Variants of a minibinder against CoA pyrophosphatase

The target was CoA pyrophosphatase from an Acidimicrobiia bacterium. Its binding site consisted mostly of strands and loops, with aromatic side chains set among charged ones.

Target sequence: MAGEAVGFFAMASLWDTLGDLPGEHSGDRPATAAVLVPLFEDESDVVRVVITKRPDHMPSHPGQLAFPGGKIDPVDESVLAAALREADEEVGIEPHQVTPLGFLEPVSTNRFDVVVAPVVGRLNGIPKLVPDPAEVAATMVPPLHYFLNEDRWRTENWSGHELWFIEVEGEVLWGASAAIMRSLLAVIRGR

The starting design was a 91-residue minibinder that met the site with its first two helices. All structures and effects on binding came from a predictive model, and none was measured.

Starting sequence: SEGETEEERARRLRYQSEKRDRFLQIYGMALFLANKGPYPPEVLAKIRAIARRYAPRVQRLEEEGAPEEEFERAIQAFIRELRDLLRAHAQ

Predicted complex (target, then binder):
Amino acid sequence: MAGEAVGFFAMASLWDTLGDLPGEHSGDRPATAAVLVPLFEDESDVVRVVITKRPDHMPSHPGQLAFPGGKIDPVDESVLAAALREADEEVGIEPHQVTPLGFLEPVSTNRFDVVVAPVVGRLNGIPKLVPDPAEVAATMVPPLHYFLNEDRWRTENWSGHELWFIEVEGEVLWGASAAIMRSLLAVIRGR
Amino acid sequence: SEGETEEERARRLRYQSEKRDRFLQIYGMALFLANKGPYPPEVLAKIRAIARRYAPRVQRLEEEGAPEEEFERAIQAFIRELRDLLRAHAQ
């Protein structure tokens, strides 16, 4: 009880821990896409995460859960700027509402030329999400602690690679987005 | 596979990735249905068995460089087998 509960009750230091993340994308390869991992405290001080669902008619990844994000545009001043622009466009999280905390490890998708840089951001208050229906079919804001329960995760080996799956509000988080969540949880656990 | 141009390889890798992703989306939902679905344990076990039978089939198609149509047939067979099972036991 005490050992694992103490790890979780260090949530008062959650923001300090996440604030120690690297301030820049540091992978060996340049990022080609950026996502924002948006965290906020609700009215009961529960930390929640913003996740989007792609529309079913999209040519790639239809209906998949993802963090707000997309390709880095040539006009973006930085990887962080790209993540903030995409979050604003897709769900109406304006850049001034975000305190960037730092970068998680980059994720390569099964497409061999895509490198995703995830940046964790603390929102200053409960967000008023405004999803763009062309890019977002639905949003969800599950509590972050939902993902800490390892019994909710499933893993499969696919051609020598470990793939992670978790059900969230009737949908499945998997692929690059699940890997990003796993990376976030590892940081929270001090790993 | 042998003698494949860079353009042919890129096209193959793209459709392989797209079909694999589609399969894994359905596969992930099947795993969670087998865990939490409103069916008797023997039906849940059958859902899991179907998913586990199709996963190595799709992996083999990828390894062999199979045509796009073979992926589509496998995915549709997977979907059909799941739907037939679930309709037979609908509550």

Each step was made on the incumbent, the best design up to that point, and compared with it.

Step 1 put phenylalanine in place of Asp21, which lay in helix 1 against the target's Trp174. Predicted affinity was far lower, and the edit was dropped. The model found no reliable binding arrangement, so crowding by the large ring was only a possible explanation.

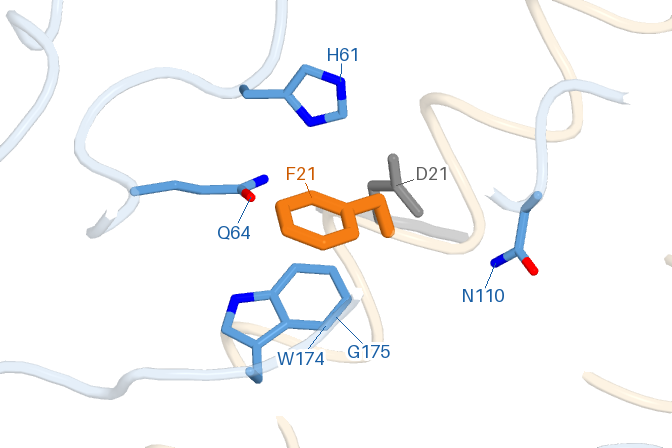
Phenylalanine in place of Asp21, overlaid on the earlier pose near target His61 and Trp174, with the old side chain gray, the new one orange and target residues blue. In every panel, a dashed line is a polar contact in that particular model; the discussion ignores those that don't recur across predictions.

Step 2 tried tyrosine in place of Gln59, a helix 2 residue that touched target Trp158 and hydrogen-bonded to the backbone of target Ser159. This was computed to be highly unfavorable and was discarded. The binder's placement became uncertain; perhaps the rigid ring could not fit where glutamine had.

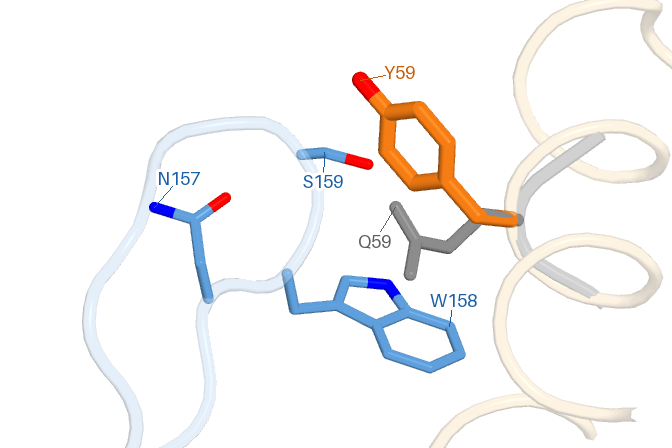
Tyrosine in place of Gln59, overlaid on the earlier pose beside target Asn157, Trp158 and Ser159.

Step 3 combined glutamate in place of Asp21 with alanine in place of Phe23. In helix 1, the old residues had rested on target Trp174 and Trp158, respectively. By the model, the variant was much less likely to bind, and the incumbent stayed. No dependable complex emerged, and neither edit could be blamed alone.

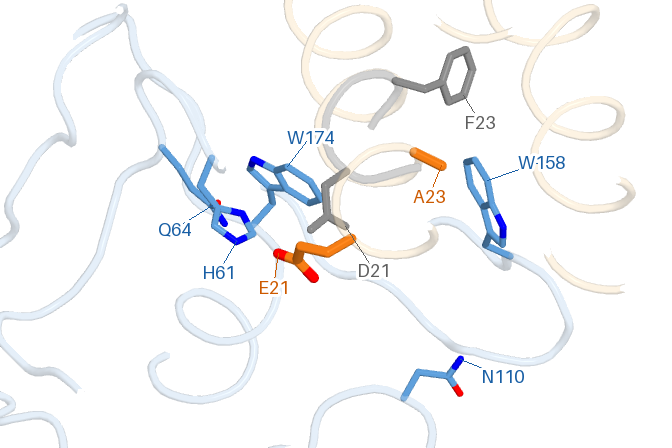
Glutamate in place of Asp21 and alanine in place of Phe23, with target Trp158 and Trp174.

Step 4 placed asparagine in place of Leu31, which leaned from helix 1 onto target Glu156. The edit was predicted to weaken binding greatly and was not kept. Its contacts could not be trusted, but a smaller, polar side chain may have covered the strand poorly.

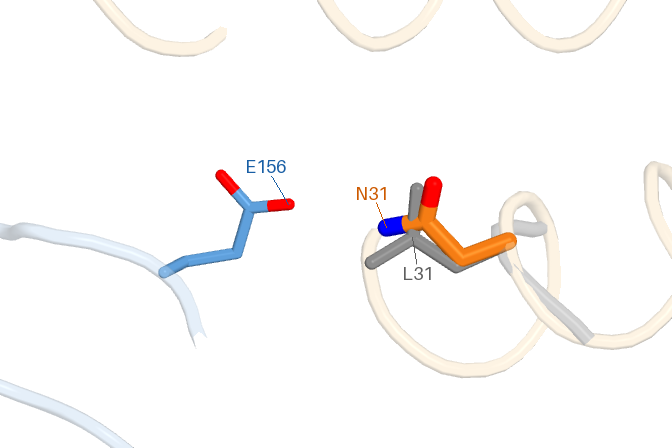
Asparagine in place of Leu31, overlaid on the earlier pose next to target Glu156.

Step 5 altered helix 2, with tryptophan in place of Ala55 and leucine in place of Gln59. Ala55 had only grazed target Trp158, while Gln59 lay against it and bonded to the target's Ser159 backbone. The pair was computed to be very unfavorable, leaving the starting design as incumbent. With no settled pose, added bulk and a lost hydrogen bond were both plausible causes.

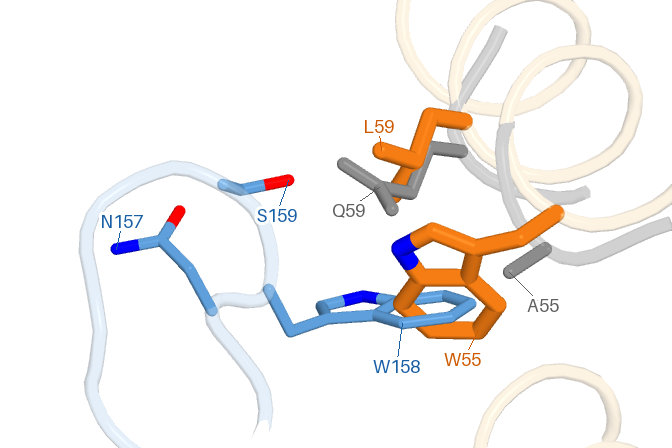
Tryptophan in place of Ala55 and leucine in place of Gln59, overlaid on the earlier pose by target Trp158 and Ser159.

Step 6 put lysine in place of Ala55, at the fringe of target Trp158. The variant was expected to be a stronger binder and became the incumbent. Lys55 formed a salt bridge with target Glu156, hydrogen-bonded to the target's Asn157 backbone and lay along Trp158. Lysine probably suited this spot because its flexible stem could cover the ring while its charged tip reached polar partners.

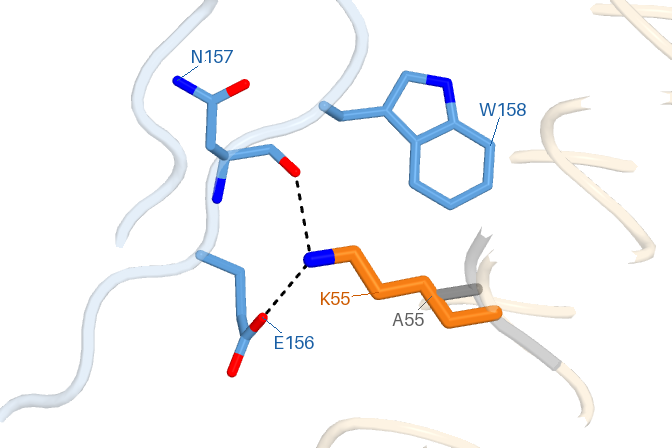
Lysine in place of Ala55, with target Glu156, Asn157 and Trp158.

Step 7 tried glutamate in place of Gln25 in helix 1. In the incumbent, this glutamine hydrogen-bonded to the target's Gly63 backbone and touched its Gln64 and Trp174. Predicted affinity was much lower, so glutamine stayed. Glu25 kept only the Trp174 contact, possibly because a carboxylate cannot donate a hydrogen bond as an amide can, and is costly to bury.

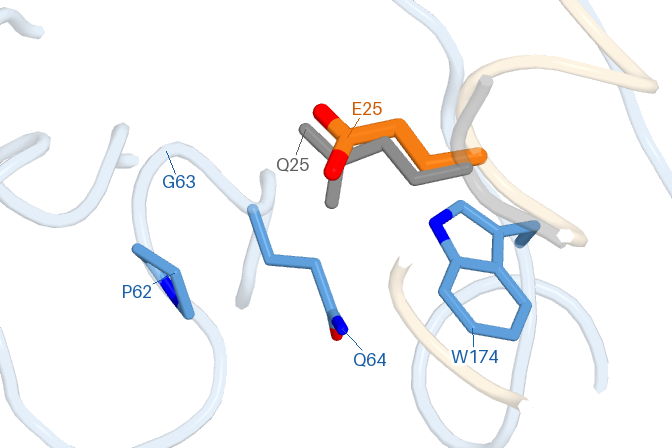
Glutamate in place of Gln25, with target Gly63, Gln64 and Trp174.

Step 8 put tyrosine in place of the same Gln25. The edit was predicted to weaken binding and was set aside. Tyr25 still touched target Trp174 and hydrogen-bonded to target Glu171, which may have partly offset losing the Gly63 and Gln64 contacts.

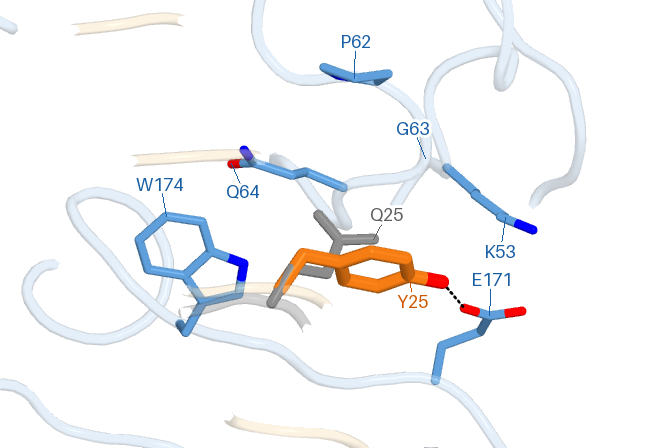
Tyrosine in place of Gln25, with target Gly63, Gln64, Glu171 and Trp174.

Step 9 introduced aspartate in place of Asn35, a helix 1 residue hydrogen-bonded to target Arg154. This was computed to be favorable and was carried forward with Lys55. Asp35 made a salt bridge with the arginine. Adding a complementary charge in a similar shape apparently outweighed the loss of binder Asp21's hydrogen bond to target His61 and binder Gln25's contact with target Gln64.

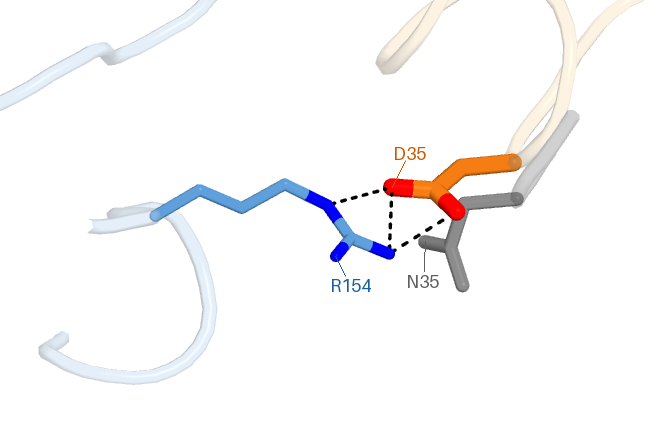
Aspartate in place of Asn35, with target Arg154.

Step 10 tried phenylalanine in place of Leu31, the neighbor of target Glu156. The result was expected to be a weaker binder, and leucine remained. The ring lay against target Arg154 instead. Elsewhere, binder Asp21 regained its bond to target His61, and target Arg111 paired with binder Glu62 but came near the like charge of binder Arg20. Together with step 4, this suggested that leucine's shape and nonpolar character both mattered.

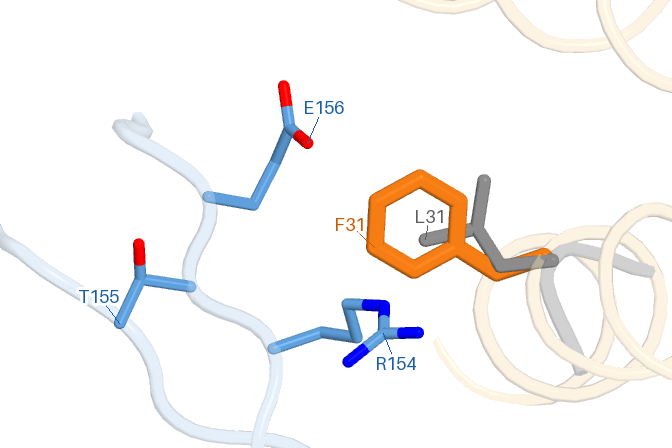
Phenylalanine in place of Leu31, with target Arg154, Thr155 and Glu156.

Step 11 put aspartate in place of Arg14, a helix 1 residue with no lasting hold on the target. Predicted affinity was essentially unchanged, and the incumbent stood. Asp14 formed a salt bridge with target Arg111, and binder Gln25 again touched target Gln64. A peripheral charge pair may have gained little over contact with water.

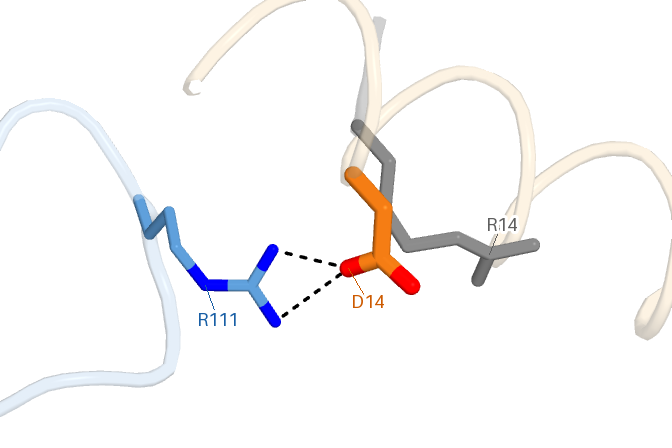
Aspartate in place of Arg14, with target Arg111.

Step 12 paired histidine in place of Phe32 with valine in place of Gln59. Phe32, in helix 1, had nestled among target Arg154, Phe165, Ile166, Glu167 and Val172; Gln59 had touched target Trp158 and, in this incumbent, bonded to the Asn157 backbone. The model made this variant far less likely to bind, and it was dropped. It had no credible pose, and either a more polar ring or a shortened side chain could have been responsible.

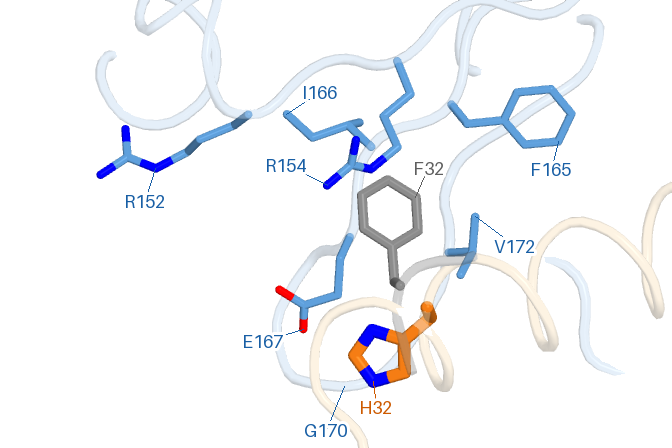
Histidine in place of Phe32, with target Arg154, Phe165 and Val172.

Step 13 combined glycine in place of Leu24 in helix 1 with leucine in place of Val58 in helix 2. Both old residues had touched target Trp158, and Leu24 also reached target Leu163 and Trp174. The edits were predicted to weaken binding sharply and were rejected. The complex was poorly defined. Glycine removes nonpolar surface and loosens helices, though its share of the effect was not isolated.

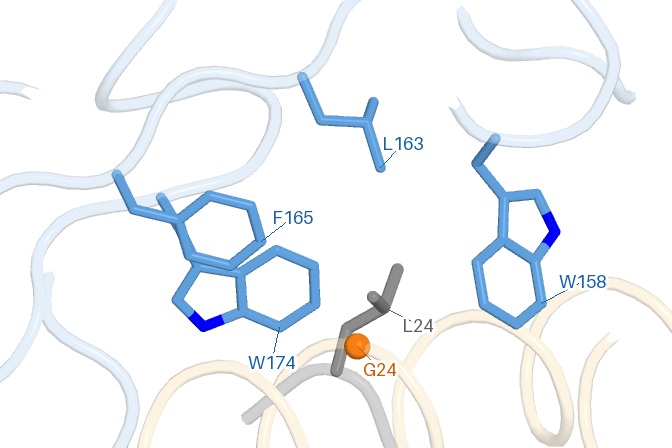
Glycine in place of Leu24, overlaid on the earlier pose among target Trp158, Leu163 and Trp174.

Step 14 put tyrosine in place of Phe32, within the patch around target Phe165 and Val172. The variant was expected to be a far weaker binder and was not retained. Tyr32 touched only target Glu167, although binder Asp21 and Gln25 recovered contacts with target His61 and Gln64. The patch seemed unable to accommodate the added polar hydroxyl.

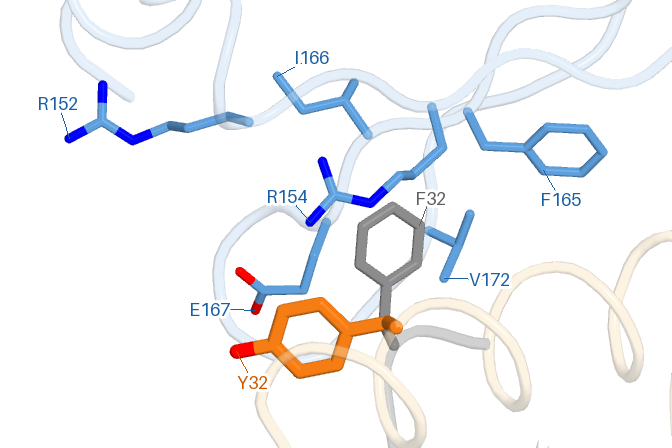
Tyrosine in place of Phe32, with target Phe165, Glu167 and Val172.

Step 15 tried glutamine in place of Asp21, then resting on target His61 and Trp174, with lysine in place of Phe32, which occupied the Phe165 patch. Predicted affinity was far lower, and the incumbent held. No trustworthy pose resulted. Losing the phenyl ring was a likely contributor given step 14, but the glutamine could also have mattered.

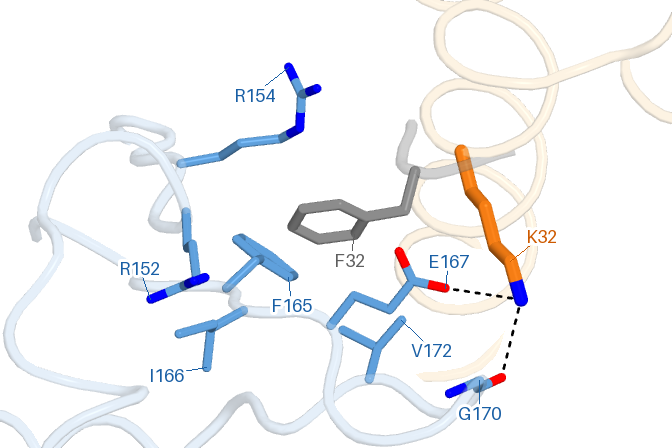
Lysine in place of Phe32, with target Arg154, Phe165, Glu167 and Val172.

Step 16 put glutamate in place of Leu13 and lysine in place of Met29, both in helix 1. Leu13 had brushed target Arg111, and Met29 had lain against target Glu171 and Val172. The pair was predicted to strengthen binding and was kept. Lys29 formed a salt bridge with Glu171 while still touching Val172, and Glu13 only skimmed target Phe112. Binder Gln25 regained its contacts with target Gly63 and Gln64. The salt bridge offered a plausible explanation, but neither edit was tested alone.

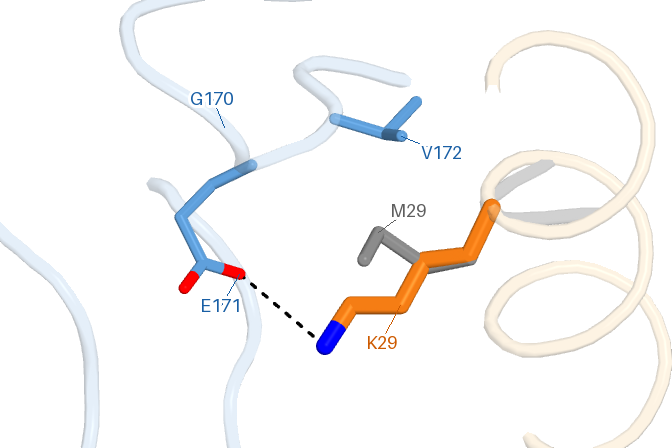
Lysine in place of Met29, with target Gly170, Glu171 and Val172.

The best design overall carried Glu13, Lys29, Asp35 and Lys55. It was expected to be a much stronger binder than the start, and its interface was modelled with confidence.

Final sequence: SEGETEEERARRERYQSEKRDRFLQIYGKALFLADKGPYPPEVLAKIRAIARRYKPRVQRLEEEGAPEEEFERAIQAFIRELRDLLRAHAQ

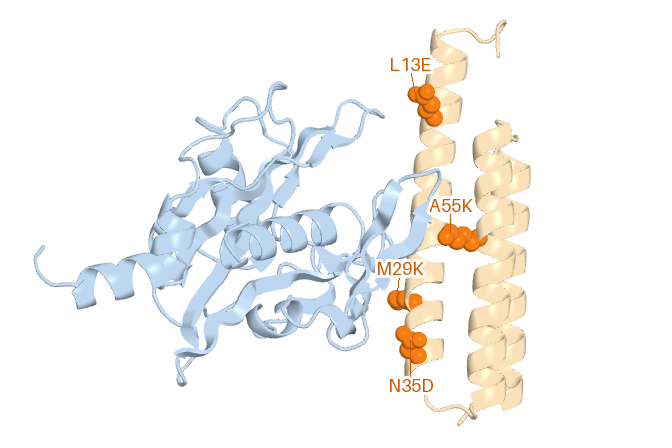
The final complex, with the target pale blue, the binder pale orange and side chains that differ from the start as orange spheres.

The predictions favored a nonpolar center on the binder: Phe32 on the target's Phe165 and Val172 patch, Leu24 against its Trp158, Leu163 and Trp174, Phe23 and Val58 on Trp158, and Leu31 over Glu156. Around this they favored complementary charges, with Lys55 facing target Glu156, Asp35 facing target Arg154 and, on the evidence of a paired edit, Lys29 facing target Glu171. Gln25 fared best as a neutral amide, and every variant that replaced Asp21 or Gln59 had much lower predicted affinity. The model disfavored polar replacements for Leu31 or Phe32 and aromatic rings at binder positions 21, 25, 31 and 59, and it gave no clear reward for an outlying salt bridge to target Arg111.